# A helical minibinder against small ubiquitin-related modifier

The starting design is a 92-residue minibinder that lays two helices against small ubiquitin-related modifier (SUMO) from Boreoeutheria.

Target sequence: MSDQEAKPSTEDLGDKKEGEYIKLKVIGQDSSEIHFKVKMTTHLKKLKESYCQRQGVPMNSLRFLFEGQRIADNHTPKELGMEEEDVIEVYQEQTGGHSTI

Starting design: SPAEEARRIRIYIEQFRRRLKRYRRLKALAAALEAAGDDEGARAVREELRELRDMYMPFIYRHRRWLAARPRSPLADELRAILAELEEELRQ

Backbone model:
């Protein structure tokens, strides 16, 4: 039994846990919300695959946006500037979700 | 749809409010460390502030461009105000 949980109930006090996991919210057009914990340095391909599998659709049918930018398979949360509780928006590839933002 | 657009703007408002709060907290921390004579700690926090500025400025510009292509609304104006407030903080 370990009381030294890496995420005490409320804080990042004093110690920055940069290389640990962050929680991202993936929000579909139906307003459904699925949460993922990802490492800051891990490629986001697995998040995209997991989301598509849960929705029952092929990988190439959806696009994932962060701050209006399309998330490529080899992007990482760190290089995109993602932080705890940040939102990834999901659109159909042909819906015109603002890739040019 | 107008409802989907409003939902997205509310998401952006929350995200940028969180960024503004974080940036202000780190600026206050850097100043407190300087006042306490912890120059190494202050330097580390100021480096983080510089990195956040480099990340946040492109976000601000992209959202302003997105808003410029949309009709005016009270909600969009609220987001514009938060973006301007964050940019002012980043310039200091």
């Amino acid at each position: 039994m370990s009381d030294q949980e890496a995420k005490p109930s409320t804080e990042d006090l004093g110690d920055k846990k940069e290389g640990e996991y962050i929680k991202l919210k993936v929000i579909g057009q139906d307003s459904s919300e699925i949460h993922f914990k990802v490492k800051m340095t891990t490629h986001l391909k697995k998040l995209k695959e997991s989301y598509c599998q849960r929705q029952g659709v092929p990988m190439n049918s959806l696009r994932f946006l962060f701050e209006g930018q399309r998330i490529a398979d080899n992007h990482t949360p760190k290089e995109l500037g993602m932080e705890e509780e940040d939102v990834i928006e999901v659109y159909q590839e042909q819906t015109g979700g603002h890739s040019t933002i | 749809s107008p409802a989907e657009e409003a939902r997205r703007i509310r998401i952006y408002i929350e995200q940028f409010r969180r960024r503004l709060k974080r940036y202000r907290r780190l600026k206050a921390l850097a100043a407190a460390l300087e006042a306490a004579g912890d120059d190494e700690g202050a330097r580390a926090v100021r480096e983080e502030l510089r990195e956040l500025r480099d990340m946040y400025m492109p976000f601000i510009y992209r959202h302003r461009r997105w808003l410029a292509a949309r009709p005016r609304s009270p909600l969009a104006d609220e987001l514009r105000a938060i973006l301007a407030e964050l940019e002012e903080e980043l310039r200091q």

The binder's first helix follows the target strand bearing Val87, Glu89 and Tyr91, and presents arginines to the acidic loop from Glu83 to Asp86. Its second helix covers the target around Phe66, Glu67 and Gly81.

All structures and binding outcomes here are computational estimates, and none has been measured. Each variant is made from, and compared with, the best design so far, called the baseline.

## I11V and R22T

Binder Ile11 rests on target Val87, and binder Arg22 forms a salt bridge with target Glu83. Replacing both has a strongly negative predicted effect. Val11 keeps its strand contact, but Thr22 hardly reaches the glutamate. The lost charge pair is a likely cause, though neither replacement is isolated.

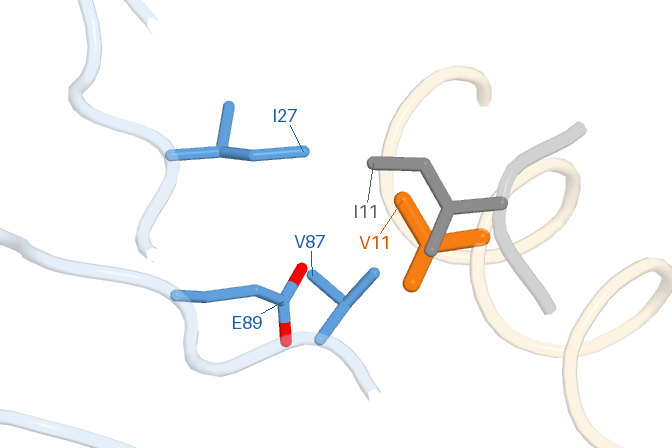
I11V beside target Ile27, Val87 and Glu89, with the old side chain gray, the new one orange and target residues blue. The close-ups each come from a single predicted structure, whose polar contacts are dashed; some don't hold up in repeat predictions, and the text doesn't count them.

## Y12F and R22T

This variant removes the hydroxyl of binder Tyr12, which hydrogen-bonds to target Glu89, and again replaces the arginine paired with target Glu83. The predicted effect is strongly negative. The binder cannot be placed reliably, so no new contacts can be read. Suspicion falls on R22T, shared with the previous variant.

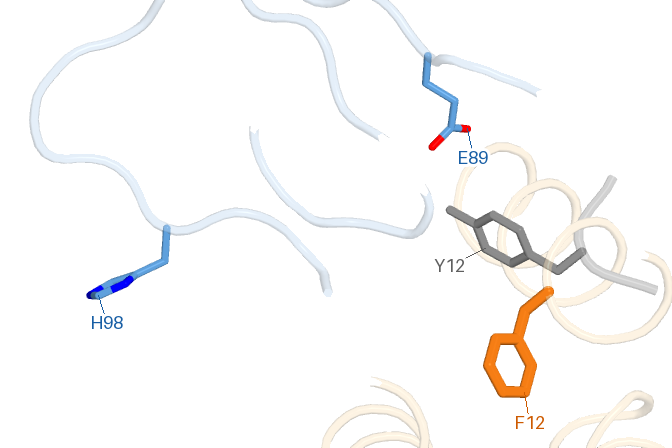
Y12F with target Glu89 and His98.

## R7M and Q15N

Binder Arg7 skims the target around Ile27 and Ser31, while binder Gln15 hydrogen-bonds to target Glu67 and leans on Val87. Together the replacements have a large negative predicted effect. Met7 finds no stable partner, and the shorter Asn15 keeps the hydrogen bond but loses the valine. Lost reach or lost positive charge could be responsible.

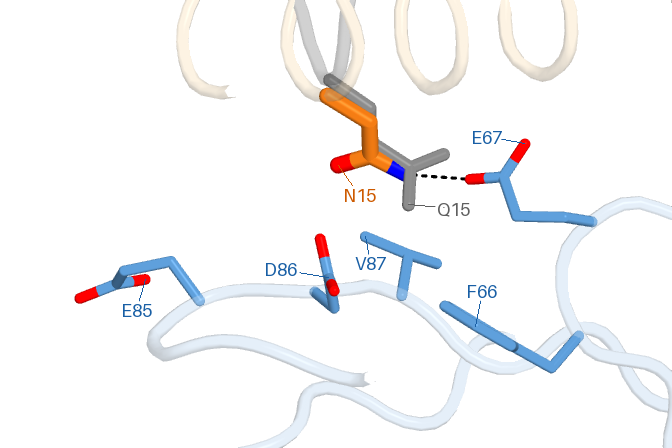
Q15N among target Phe66, Glu67, Asp86 and Val87.

## Y56H

On the binder's second helix, Tyr56 lies against target Glu83 and hydrogen-bonds to it. Histidine here has a negative predicted effect. It bonds to the backbone of target Gly81 instead, and contacts shift elsewhere. The smaller ring probably cannot span the distance to the glutamate.

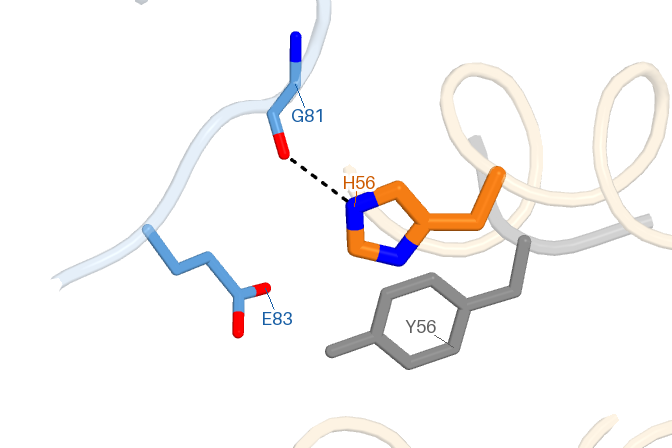
Y56H with target Gly81 and Glu83.

## R7Q and W66R

Binder Arg7 has only glancing contacts near target Gly28, and binder Trp66 sits against target Ile101. The predicted effect of replacing them is negative. Gln7 makes no lasting contact, and Arg66 merely grazes target Glu67 and Gly68. Either the lost tryptophan packing or the missing charge at position 7 may matter.

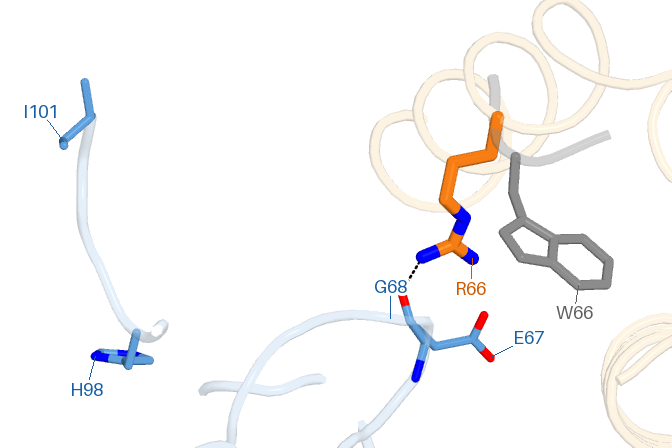
W66R with target Glu67, Gly68, His98 and Ile101.

## I11Y and L52I

Binder Ile11 meets target Val87, whereas binder Leu52 only brushes target Glu83. For this pair, the predicted effect is strongly negative. Tyr11 lies on target Ile27 instead of the valine, and Ile52 has no steady contact. A bulky ring may fit poorly against the strand, although L52I could contribute.

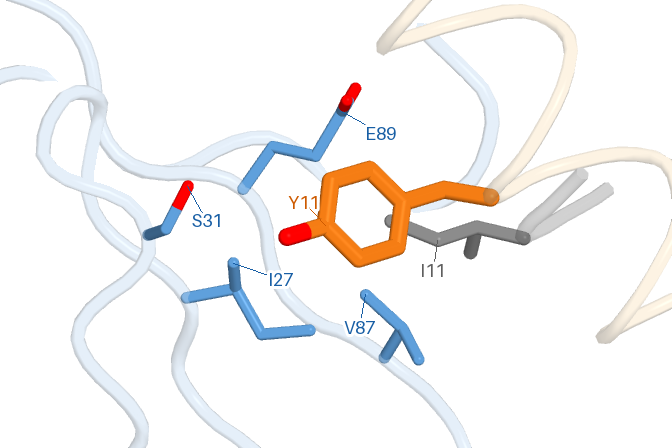
I11Y with target Ile27, Ser31, Val87 and Glu89.

## Y12F

Binder Tyr12, which touches and hydrogen-bonds to target Glu89, now becomes phenylalanine alone. The predicted effect is positive, and Y12F joins the baseline. Phe12 makes only faint contact with target Glu67, so the contacts do not explain the gain. The result does point to R22T as the liability in their earlier pairing.

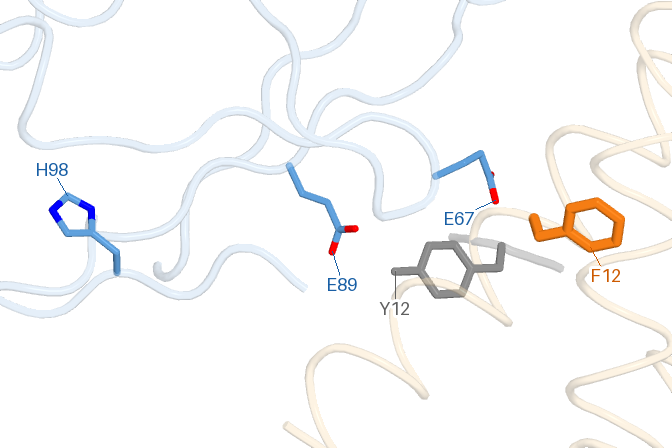
Y12F with target Glu67, Glu89 and His98.

## E4P

Glu4, near the start of the binder's first helix, just reaches target Tyr91. Proline is predicted to be about neutral and is not kept. The contact stays marginal, and a helix's first turn often tolerates proline.

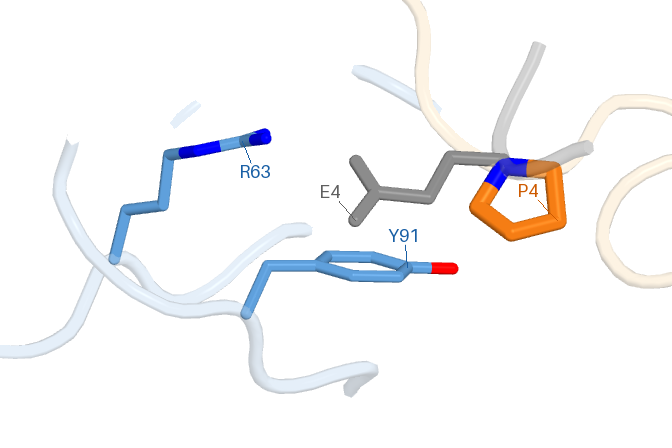
E4P with target Arg63 and Tyr91.

## R18A and R22T

Binder Arg18 bonds to the backbone of target Glu85 and pairs with Asp86, while binder Arg22 pairs with target Glu83. Removing both has a strongly negative predicted effect, and no reliable binding arrangement emerges. These arginines probably help anchor the helix to the acidic loop, though their shares cannot be separated.

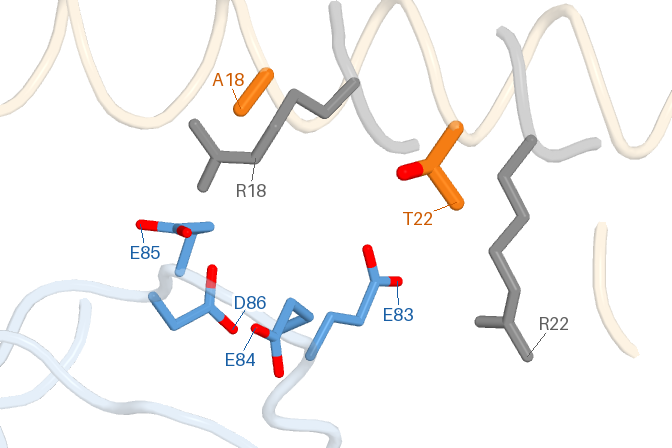
R18A and R22T beside target Glu83, Glu84, Glu85 and Asp86.

## F59K and R62M

Binder Phe59 covers target Phe66 and Glu67, and binder Arg62 hydrogen-bonds to that glutamate's backbone. The predicted effect is positive, so both replacements are carried forward.

Lys59 forms a salt bridge with target Glu67, bonds to the backbone of Leu80 and touches Gly81. Binder Met62 lies against the same glutamate. Lysine plausibly suits this site because its carbon chain preserves packing while its charged tip reaches oxygen atoms, but the credit belongs to the pair.

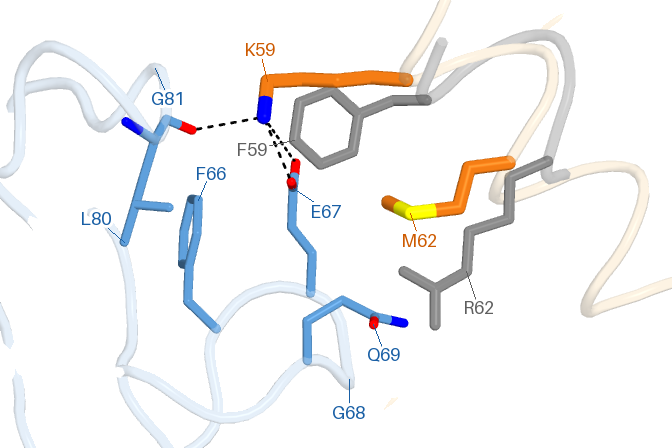
F59K and R62M with target Phe66, Glu67, Gln69, Leu80 and Gly81.

## E4M and R8S

In this baseline, binder Glu4 hydrogen-bonds to target Gln29, and binder Arg8 pairs with target Glu89 and bonds to Tyr91. Replacing them has a positive predicted effect, and both replacements enter the baseline.

Met4 settles against target Tyr91, and Ser8 hydrogen-bonds to target Glu89. Binder Gln15 trades its bond to target Glu67 for one to the Val87 backbone. The gain may come from methionine meeting an aromatic ring, from removing an acid near an acidic surface, or from less bulk at position 8.

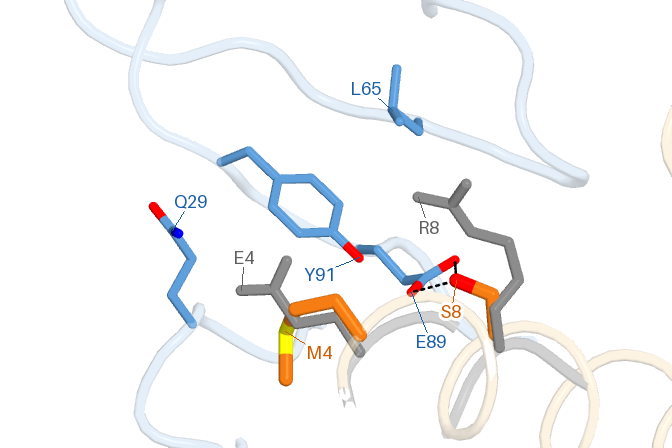
R8S and E4M with target Gln29, Leu65, Glu89 and Tyr91.

## M62T

Binder Met62 stretches across target Glu67 and Gln69. With threonine, the prediction is essentially unchanged, and the baseline stands. Thr62 only brushes the glutamine, suggesting that the methionine's packing is dispensable.

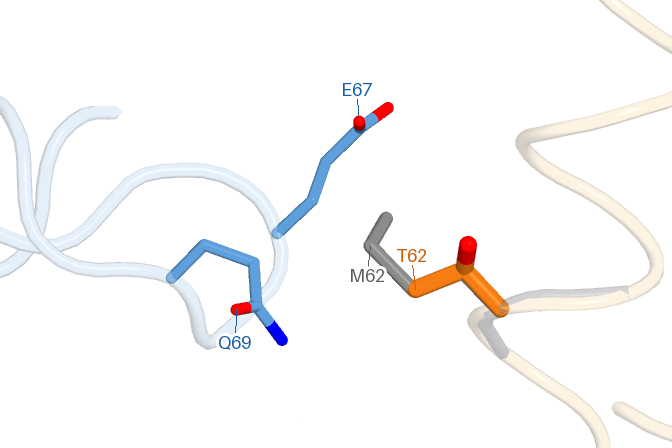
M62T with target Glu67 and Gln69.

## R7Y and F12Y

Binder Arg7 now forms a salt bridge with target Glu89 and hydrogen-bonds to Tyr91 and the Gly28 backbone. Binder Phe12 rests on target Glu67. The predicted effect of the two tyrosines is negative. Tyr7 lies against target Ile27, while Tyr12 keeps its packing and adds a bond to the backbone of target Gly68. Losing the arginine's network is a plausible cost, as is undoing Y12F.

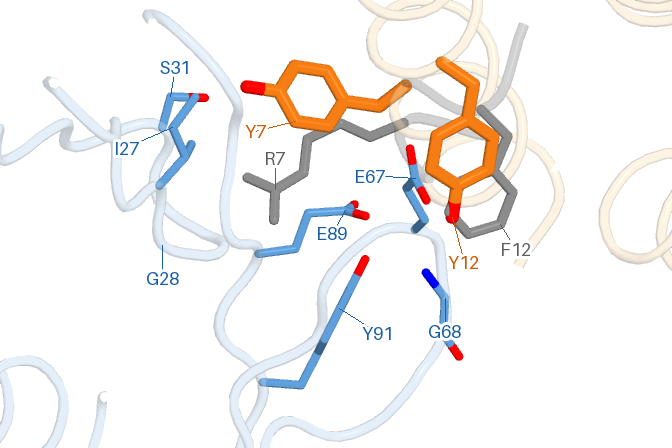
R7Y and F12Y with target Ile27, Gly28, Glu67, Gly68, Glu89 and Tyr91.

## S1H and K59W

Binder Ser1 grazes target Thr100, and binder Lys59 links target Glu67 to the Leu80 backbone. Here the predicted effect is large and negative. His1 meets target Ile101. Trp59 spreads over target Phe66, Glu67, Leu80 and Gly81 without the lysine's polar bonds, and binder Tyr56, Met62 and His63 lose packing. The large ring may be displacing its neighbours.

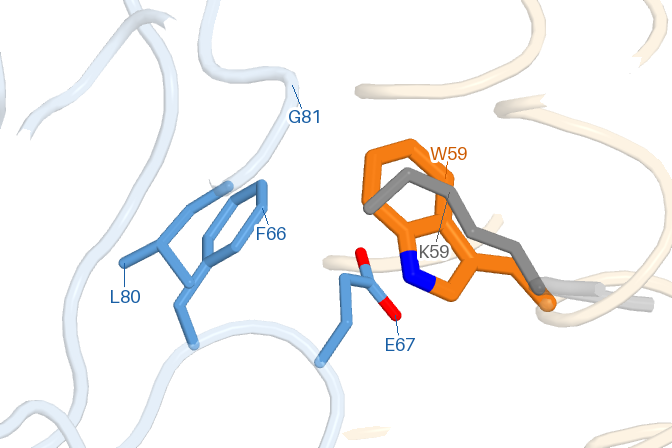
K59W with target Phe66, Glu67, Leu80 and Gly81.

## H63N

Binder His63 leans on target Glu67. Asparagine makes little predicted difference and is not adopted. Its contact is fainter, but binder Arg7 and Ser8 gain hydrogen bonds to target Ser31 and Tyr91, respectively, which may compensate.

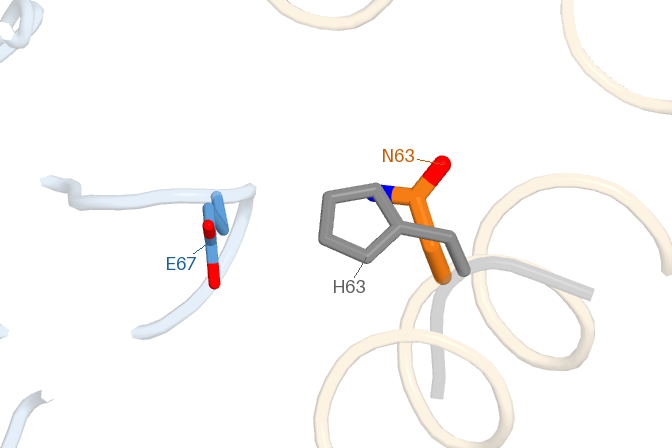
H63N beside target Glu67.

## R7H and M62I

Binder Arg7 ties together target Gly28, Glu89 and Tyr91, while binder Met62 covers target Glu67 and Gln69. A negative predicted effect follows their replacement. His7 only skims target Ile27 and Glu89, and Ile62 hardly meets target Gln69. Since threonine is tolerated at position 62, losing the arginine's reach and charge is the likelier cause.

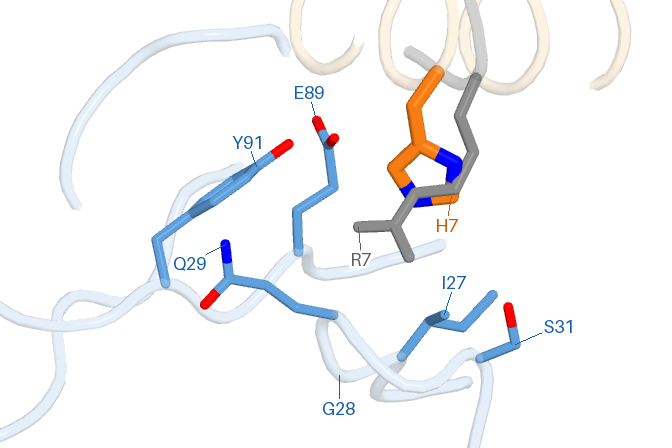
R7H with target Ile27, Gly28, Glu89 and Tyr91.

## S1N and W66S

Binder Ser1 and Trp66 make light contact with target Thr100 and Gly68, respectively. The predicted effect is roughly neutral, leaving the baseline in place. Neither new side chain holds a contact, so both positions appear peripheral in this baseline.

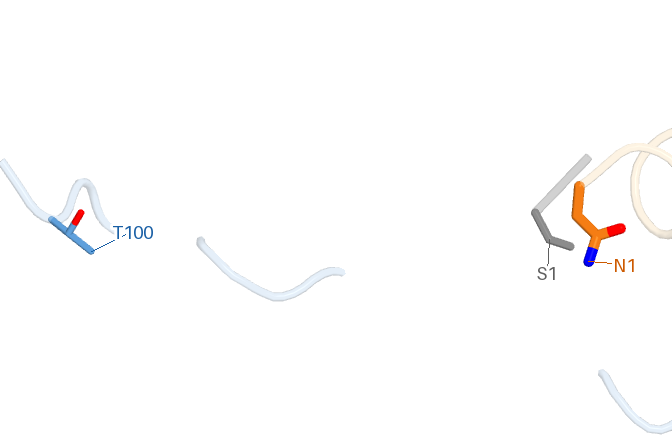
S1N near target Thr100.

## I11E

Binder Ile11 sits against target Val87 and Glu89. Glutamate alone has a strongly negative predicted effect, and the complex has no dependable modelled pose. The replacement probably both removes hydrophobic packing and sets like charges side by side.

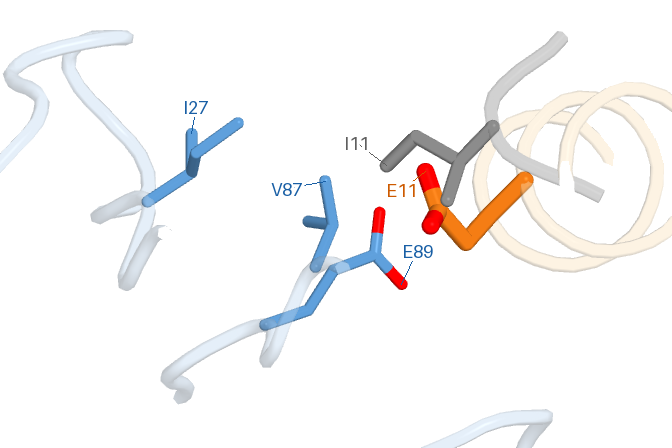
I11E with target Ile27, Val87 and Glu89.

## M4A and R18K

Binder Met4 rests on target Tyr91. Binder Arg18 lies along target Glu85, bonds to its backbone and pairs with Asp86. The combined predicted effect is negative. Ala4 scarcely reaches the tyrosine, and binder Arg7 loses its bond to it. Lys18 keeps the salt bridge and bonds to the backbone of target Glu84 and Glu85, but without the arginine's packing. Reduced packing at either site could explain the result.

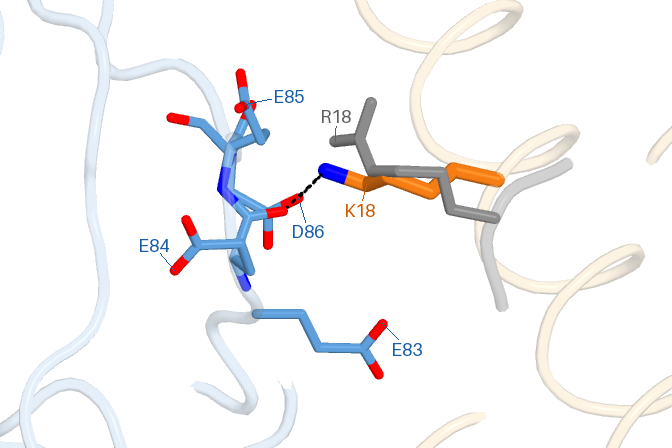
R18K with target Glu83, Glu84, Glu85 and Asp86.

## The design with E4M, R8S, Y12F, F59K and R62M

The best design overall carries these five replacements. Their combined predicted effect relative to the start is strongly positive, and the interface is modelled with confidence.

Final design: SPAMEARSIRIFIEQFRRRLKRYRRLKALAAALEAAGDDEGARAVREELRELRDMYMPKIYMHRRWLAARPRSPLADELRAILAELEEELRQ

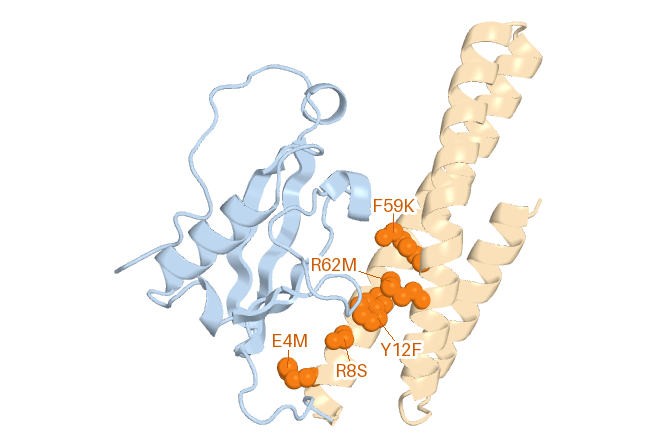
The final complex, with the target pale blue, the binder pale orange and side chains that differ from the start as orange spheres.

## What this target wants from a binder

The predictions favor long, positively charged side chains aimed at the target's acids. Binder Arg18, Arg19 and Arg22 face the target loop from Glu83 to Asp86, binder Arg7 reaches target Glu89, and binder Lys59 meets target Glu67. That evidence comes from paired replacements, and for Arg19 from contacts alone. Placement seems to matter more than total charge, since the best design gives up arginines at positions 8 and 62.

Among the binder's uncharged residues, the predictions favor aliphatic Ile11 on target Val87, Tyr56 reaching target Glu83, and phenylalanine over tyrosine at position 12. Less directly, they support Gln15 along the strand and Met4 on target Tyr91, accompanied by a small, polar Ser8. Binder positions 1, 62, 63 and 66 tolerate some smaller or polar replacements.

The predictions disfavor an acid at binder position 11 and histidine at 56. Variants that remove Arg7 or Arg22, or put a large aromatic ring at 11 or tryptophan at 59, also fare poorly, although each carries a second replacement that may share the blame.